The target was an ASCH domain-containing protein.

Target sequence: MNILTLSIKQKYFDEILAGKKTHEYREIRPTNAKKYITYLCGGKEYPADAELPEEGEAELKPIKYDAIKLLTGAYTGKRPYIIVEVKNAEAVILTDENGNDIVYEHQGEEYLAAQMDYTLGKILEKHID

Starting binder sequence: MSLEEKARKGGEDGGRINAAFQKLKGEPMTEEDFLEEAEEYFEEFVEEMNLSEEEREKLREIFKRVMKEEFEKAKKLPLKLYSNGKVKLVKR

Computed backbone of the complex, before any changes:
Amino acid sequence: MNILTLSIKQKYFDEILAGKKTHEYREIRPTNAKKYITYLCGGKEYPADAELPEEGEAELKPIKYDAIKLLTGAYTGKRPYIIVEVKNAEAVILTDENGNDIVYEHQGEEYLAAQMDYTLGKILEKHID
Amino acid sequence: MSLEEKARKGGEDGGRINAAFQKLKGEPMTEEDFLEEAEEYFEEFVEEMNLSEEEREKLREIFKRVMKEEFEKAKKLPLKLYSNGKVKLVKR
Repeated sequence: MNILTLSIKQKYFDEILAGKKTHEYREIRPTNAKKYITYLCGGKEYPADAELPEEGEAELKPIKYDAIKLLTGAYTGKRPYIIVEVKNAEAVILTDENGNDIVYEHQGEEYLAAQMDYTLGKILEKHID
Repeated sequence: MSLEEKARKGGEDGGRINAAFQKLKGEPMTEEDFLEEAEEYFEEFVEEMNLSEEEREKLREIFKRVMKEEFEKAKKLPLKLYSNGKVKLVKR
């Protein structure tokens, strides 16, 4: 079982426990993309932090996780967590209300704003005591 | 570049990135929300670094302080908008 580990705010943690929240959204940033996606370029898969071939187009491909381990509480000590099934994962390019891509700068390069959309399934484990 | 300079630059980048994503959200970020996101950005920043506990705490303070300062400046600036073009999706 391939499990992604993430921290989450108590509010959203509680909403998942209550069955009120069925999607988990995560920003895809230059500093975290390696854990969410790979690039498919020329039939070859590259880590998000690798240099890609100069020619050809790259396709964003979500890394396959079977579940997400969501930790809440303070970053120190024993943190409560749940393990939640992932039913689907999608990488989405974000746009404003007019359909324009959102661009920001990181280390002298321009990036498109993107996010993961994880569709959540069953709660597989609870460790909240 | 020293570890402290790396942390300052990482914080600046983090602040700009966070400000851009915040403009896409409809709800204002509380101080508590910012502190939690800043911690996440910092942990990503040091993920592949081999730091002592002392170094880690020192860099955490620098990173988060600079990130807050840069976020406050960047949130006042308009987003750069681009309708299709030669920009990286998340590092091309």

Every structure and binding effect here was computed, and none was measured.

The first round made p.Phe21Arg in the binder's first helix, where the phenylalanine lay against the target's Glu27, Leu94, Tyr104 and Ala113. Once this mutation was made, the predicted interaction was undermined. The variant could not be placed reliably, but a charged side chain probably suited that largely nonpolar patch poorly. The starting design remained the template, the best design so far.

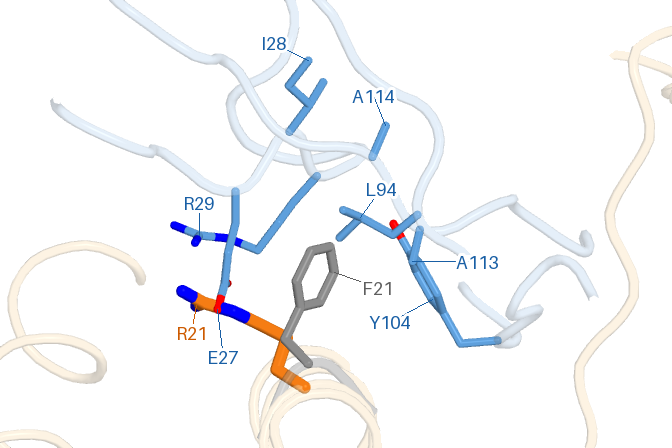
The p.Phe21Arg site, with the old side chain in gray, the new one in orange, and target residues including Glu27, Leu94 and Tyr104 in blue. Throughout, dashed lines are the polar contacts of just the one model drawn; the text counts only contacts that most of the models share.

Next came p.Lys80Gly, in a binder loop. The lysine formed a salt bridge with target Glu110, and its backbone hydrogen-bonded to that of target Val103. With glycine, the binder's modelled hold was essentially unchanged. Its position was uncertain, though the result suggested that the lysine side chain was dispensable. The template kept Lys80.

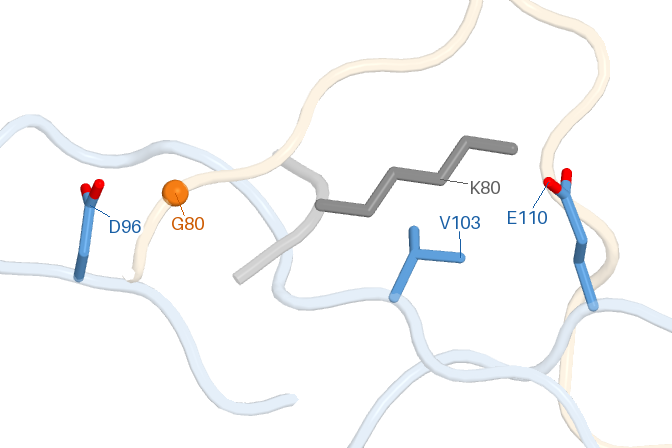
The p.Lys80Gly site beside target Asp96, Val103 and Glu110.

It was p.Asp13Phe that round three examined, replacing a first-helix aspartate that rested against target His106. Predicted binding worsened, and the mutation was dropped. No dependable arrangement emerged, so a poor fit of the large ring at this polar spot was only a possibility.

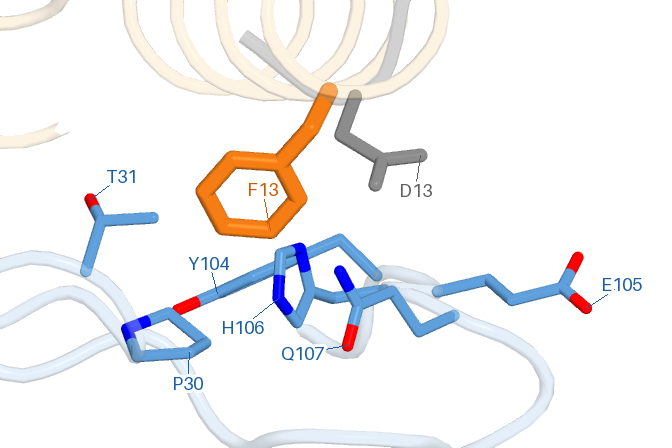
The p.Asp13Phe site near target Glu105, His106 and Gln107.

Round four took p.Glu44Tyr to the binder's second helix. The glutamate made salt bridges to target Arg29 and Lys35 and hydrogen bonds to target Thr31 and Asn32. With tyrosine, computed binding weakened, so Glu44 stayed. The new contacts could not be trusted, but a neutral ring presumably could not replace a carboxylate among those partners.

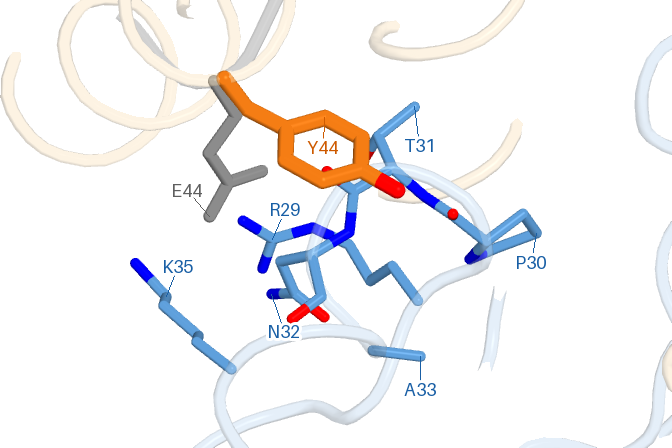
The p.Glu44Tyr site with target Arg29, Thr31, Asn32 and Lys35.

In the same helix, p.Glu39Asp shortened a side chain that leaned on target Tyr75. Compared with the template, it produced tighter predicted binding and was carried forward. The aspartate kept the charge but only grazed Tyr75, while binder Glu36 lost its close packing against target Lys9. These contacts did not explain the gain.

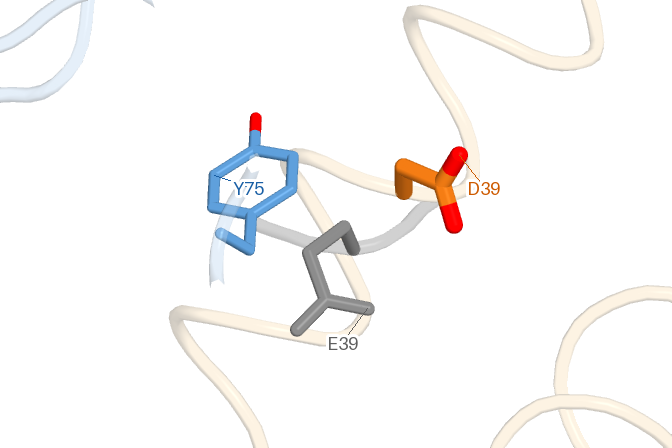
The p.Glu39Asp site beside target Tyr75.

Let's talk about p.Phe21Arg on this new template, where the ring touched target Glu27, Leu94, Tyr104, Ala113 and Ala114. It hurt predicted binding badly and was discarded. Again the binder's placement was unresolved, and again the likely cost was trading a hydrophobic ring for a charge that prefers water.

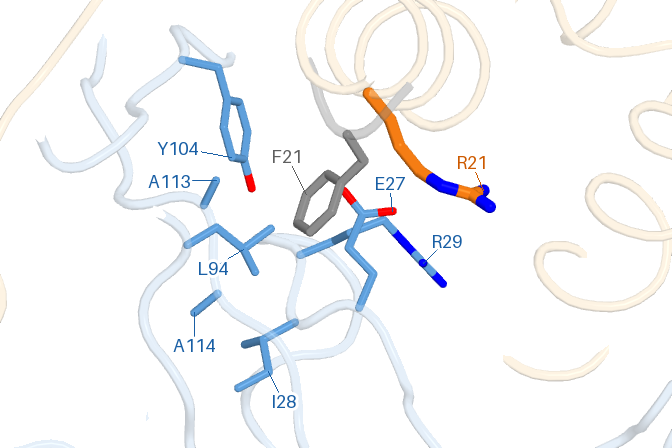
The p.Phe21Arg site among target Glu27, Leu94, Tyr104, Ala113 and Ala114.

Round seven made p.Glu36Phe in the second helix, at a glutamate that formed a salt bridge with target Lys9. Once it was made, the modelled interaction was greatly strengthened, and this variant became the template. The ring lay across target Ser7, Ile8 and Lys9. Binder Asp33 took up a salt bridge with that lysine, binder Glu44 gained a hydrogen bond to target Thr31, and binder Lys80 settled against target Val103, although binder Glu44 and Glu47 lost their pairings with target Lys35. An exposed salt bridge competes with water, so covering this surface with a ring may have been worth more, particularly with another acid there to meet the charge.

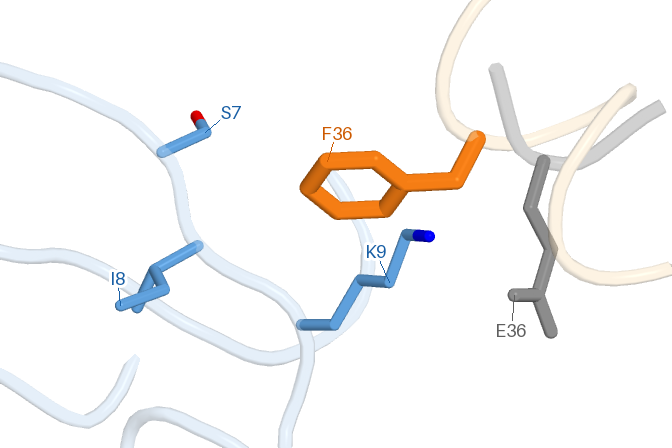
The p.Glu36Phe site with target Ser7, Ile8 and Lys9.

Back in the first helix, p.Leu24Ile changed a leucine nestled against target Leu94 and Ile102. With isoleucine, the predicted hold loosened, and the template kept leucine. Both target partners were still in contact, while binder Leu81 reached target Asp96 and binder Tyr82 lost its packing against target Asp101. Branching closer to the backbone may have altered the fit, but the contacts gave no clear cause.

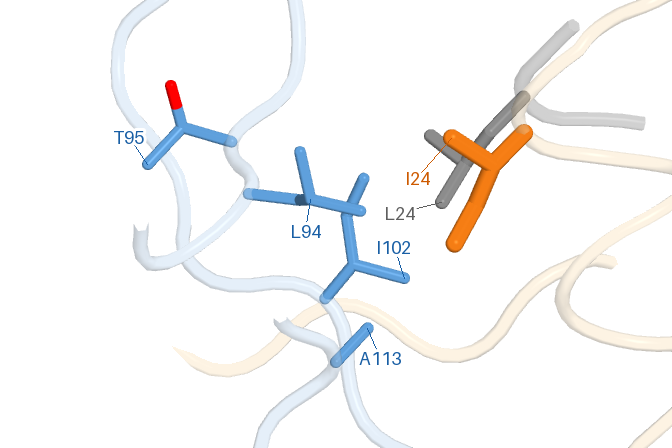
The p.Leu24Ile site near target Leu94 and Ile102.

It was p.Phe36Trp that came next, enlarging the second-helix ring that covered target Ser7, Ile8 and Lys9. Computed binding worsened, so Phe36 stayed. Tryptophan covered the same residues, but packing was lost between binder Tyr82 and target Asp101, and between binder Val87 and target Glu110. Perhaps the patch welcomed a ring of phenylalanine's size, while a larger one shifted the binder.

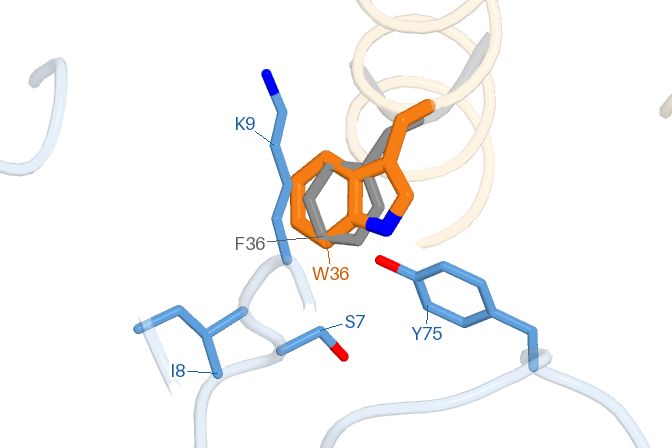
The p.Phe36Trp site with target Ser7, Ile8, Lys9 and Tyr75.

Round ten made p.Tyr41Met in the second helix, where the tyrosine hydrogen-bonded to target Glu27 and lay along target Arg29. With methionine, predicted binding weakened sharply, and the mutation was set aside. Methionine still touched Arg29, but the bond to Glu27 was gone. Binder Ile17, Leu24 and Glu44 also lost interactions with target Tyr104, Leu94 and Thr31, respectively, and new polar contacts elsewhere did not compensate. The tyrosine probably helped seat both helices by supplying a rigid ring and a hydroxyl together.

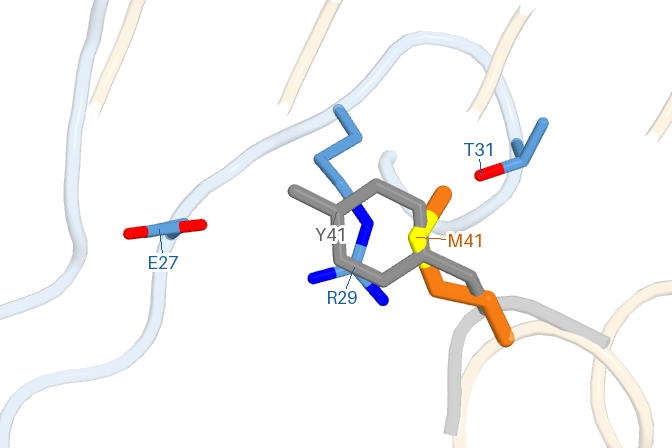
The p.Tyr41Met site beside target Glu27, Arg29 and Thr31.

Then p.Asp13Arg reversed a charge in the first helix. In this template the aspartate hydrogen-bonded to target His106 and to the backbone of target Gln107. Set against the template, the mutation produced far looser predicted binding and was not kept. There was no trustworthy model of its contacts. Taken with the phenylalanine result, it suggested that this position preferred a short hydrogen-bonding side chain to a bulky one.

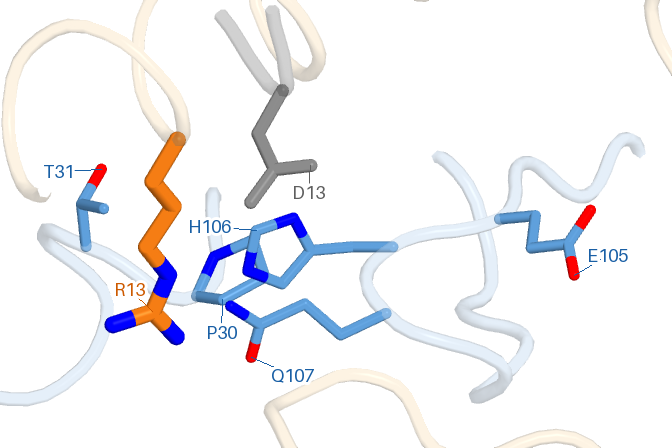
The p.Asp13Arg site near target His106 and Gln107.

Let's turn to p.Lys80Arg, at the loop lysine that paired with target Glu110 and met target Val103 through both packing and a backbone hydrogen bond. It hurt computed binding severely, and lysine stayed. Arginine kept the salt bridge and backbone bond but lost the packing, and binder Val87 moved from target Glu110 to target Ile93. Since glycine had been tolerated on an earlier template, lost packing alone seemed a weak explanation. The broader arginine tip may instead have disturbed the loop.

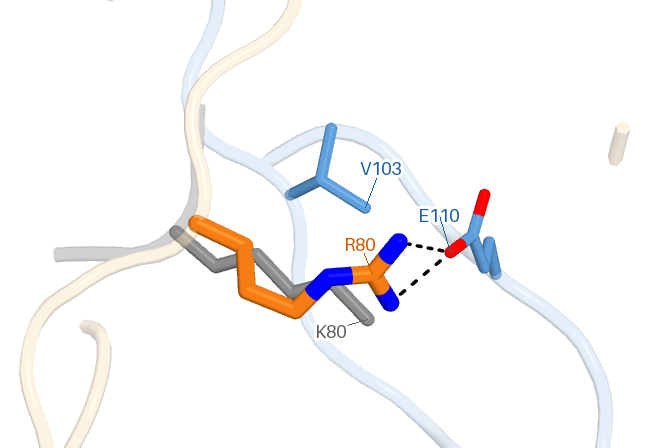
The p.Lys80Arg site with target Val103 and Glu110.

Round thirteen made p.Ala20Val in the first helix, where alanine only brushed target Tyr104. Once valine was in place, the predicted interaction was strengthened, and the mutation joined the template. Valine sat against the tyrosine ring, and binder Arg16 gained a hydrogen bond to the backbone of target Glu105, though binder Phe21 lost its contact with Tyr104. The added methyl groups probably filled space that alanine had left open.

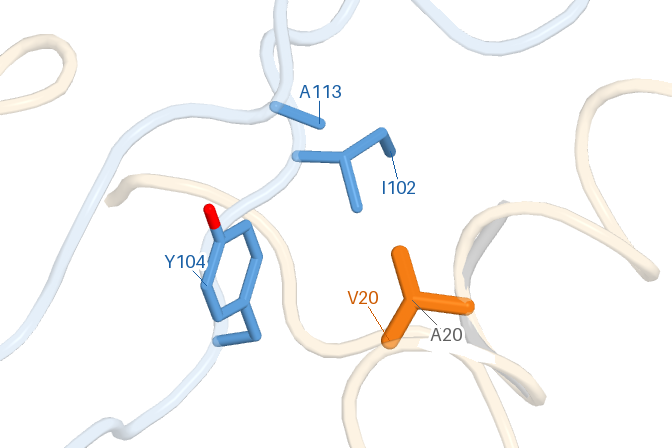
The p.Ala20Val site among target Ile102, Tyr104 and Ala113.

Near the binder's C terminus, p.Lys91Arg replaced a loop lysine in faint contact with target Tyr39 and Tyr111. With arginine, the modelled hold was about the same, and the template stood. The new side chain merely skimmed target Ala58, Ile93 and Leu112, so neither residue appeared to contribute much.

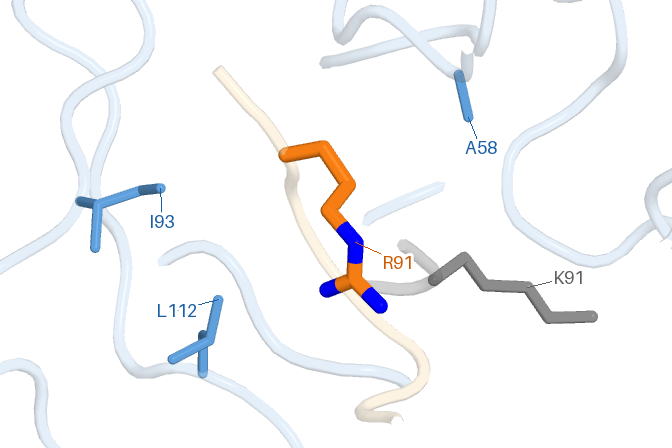
The p.Lys91Arg site near target Ala58, Ile93 and Leu112.

It was p.Tyr82Lys that round fifteen examined. This loop tyrosine lay against target Asp101, Val103 and Leu112 and shared a backbone hydrogen bond with Asp101. Predicted binding held, leaving the template as it was. Lysine lost Leu112 but kept the rest, which suggested that the backbone pairing mattered more than the ring.

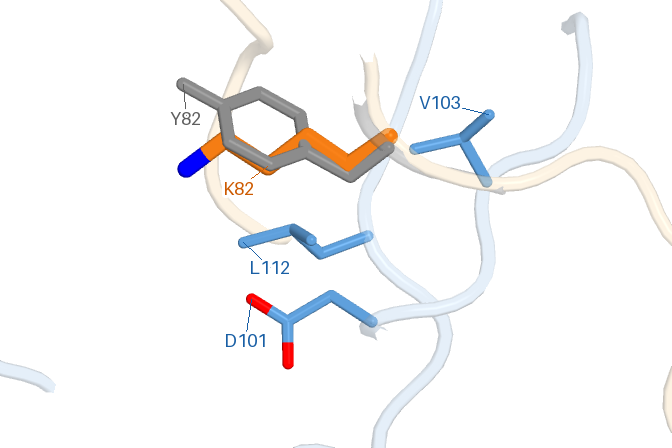
The p.Tyr82Lys site with target Asp101, Val103 and Leu112.

Next, p.Glu44Leu revisited the second-helix glutamate, now paired with target Arg29 and hydrogen-bonded to target Thr31 and Asn32. With leucine, computed binding weakened greatly, so glutamate remained. Leucine retained only a nonpolar contact with Asn32, and binder Ile17 came away from target His106. As with tyrosine, the likely cause was removing the carboxylate from a polar network.

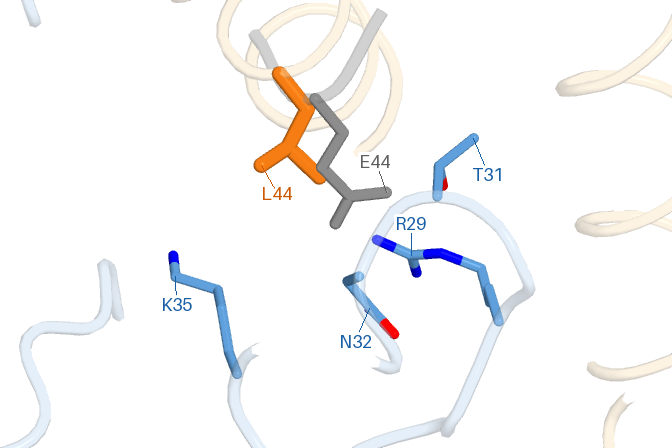
The p.Glu44Leu site beside target Arg29, Thr31, Asn32 and Lys35.

Round seventeen made p.Val90Leu, at a loop residue whose backbone hydrogen-bonded to target Tyr39. Compared with the template, it produced roughly equivalent predicted binding and was not adopted. Leucine gave up that bond and settled against target Leu60, Ile93 and Ala114, possibly an even trade for an adaptable tail.

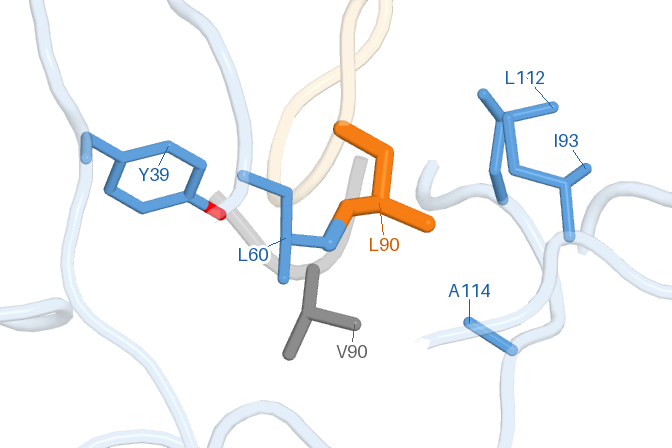
The p.Val90Leu site among target Tyr39, Leu60, Ile93 and Ala114.

Let's talk about p.Lys91Ser, at the tail lysine that scarcely reached target Tyr39 and Tyr111. It made no appreciable difference to predicted binding, and the template was retained. Serine hydrogen-bonded to target Tyr39 and to the backbone of target Ala48, against which it also rested. Such bonds may have only repaid the cost of displacing water and ordering the chain end.

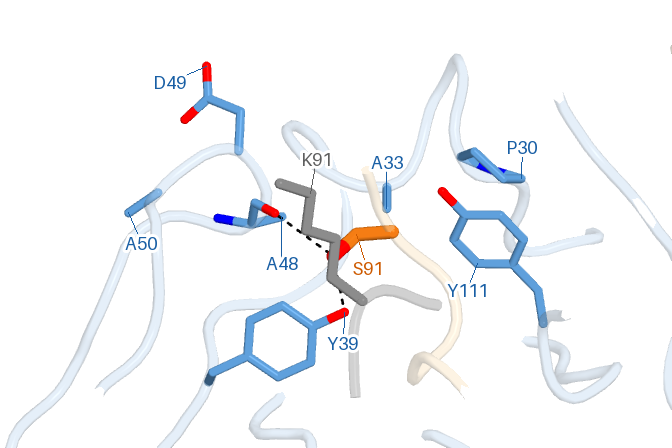
The p.Lys91Ser site near target Tyr39, Ala48 and Tyr111.

Round nineteen made p.Tyr41Ile, at the second-helix tyrosine that hydrogen-bonded to target Glu27 and flanked target Arg29. Once it was made, the modelled interaction was undermined, and tyrosine stayed. Isoleucine touched Arg29 but offered Glu27 no hydrogen bond. Binder Asn18 gained a bond to Arg29, while binder Glu44 exchanged its links to target Arg29 and Thr31 for a salt bridge with target Lys35. As with methionine, hydrophobic contact alone seemed insufficient.

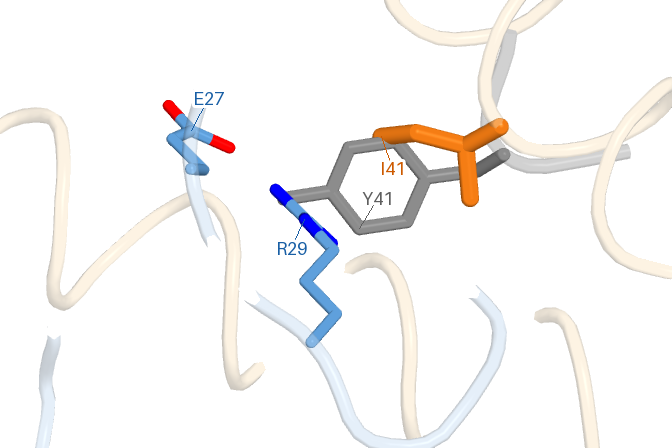
The p.Tyr41Ile site with target Glu27 and Arg29.

The best design of the series carried p.Ala20Val, p.Glu36Phe and p.Glu39Asp, and it was predicted to bind far better than the start, with a confidently modelled interface.

Its sequence was: MSLEEKARKGGEDGGRINAVFQKLKGEPMTEEDFLFEADEYFEEFVEEMNLSEEEREKLREIFKRVMKEEFEKAKKLPLKLYSNGKVKLVKR

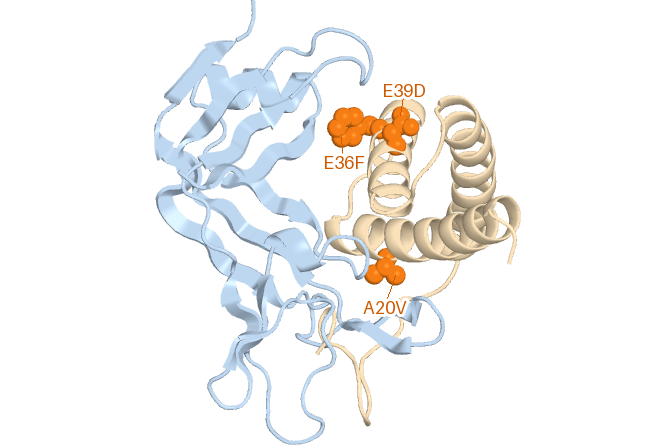
The whole final complex, with the target in pale blue, the binder in pale orange, and the side chains that differ from the start as orange spheres.

So what did this target want from a binder? On the binder's first helix, the predictions favored well-fitted hydrophobic side chains: Val20 against target Tyr104, Phe21 against target Leu94 and Ala113, and Leu24 against target Leu94 and Ile102, with a short, polar Asp13 beside target His106. On the second helix, they favored Phe36 over target Ser7 to Lys9, Asp39 near target Tyr75, Tyr41 hydrogen-bonded to target Glu27, and an acidic Glu44 facing target Arg29, Thr31 and Asn32.

The binder's loop paired its backbone with target Asp101 and Val103 and tolerated the mutations tried at positions 82, 90 and 91, without predicted gain. What the predictions argued against in the binder was bulk at 13, arginine at 21 or 80, isoleucine at 24, tryptophan in place of Phe36, and giving up either the hydroxyl-bearing ring at 41 or the carboxylate at 44.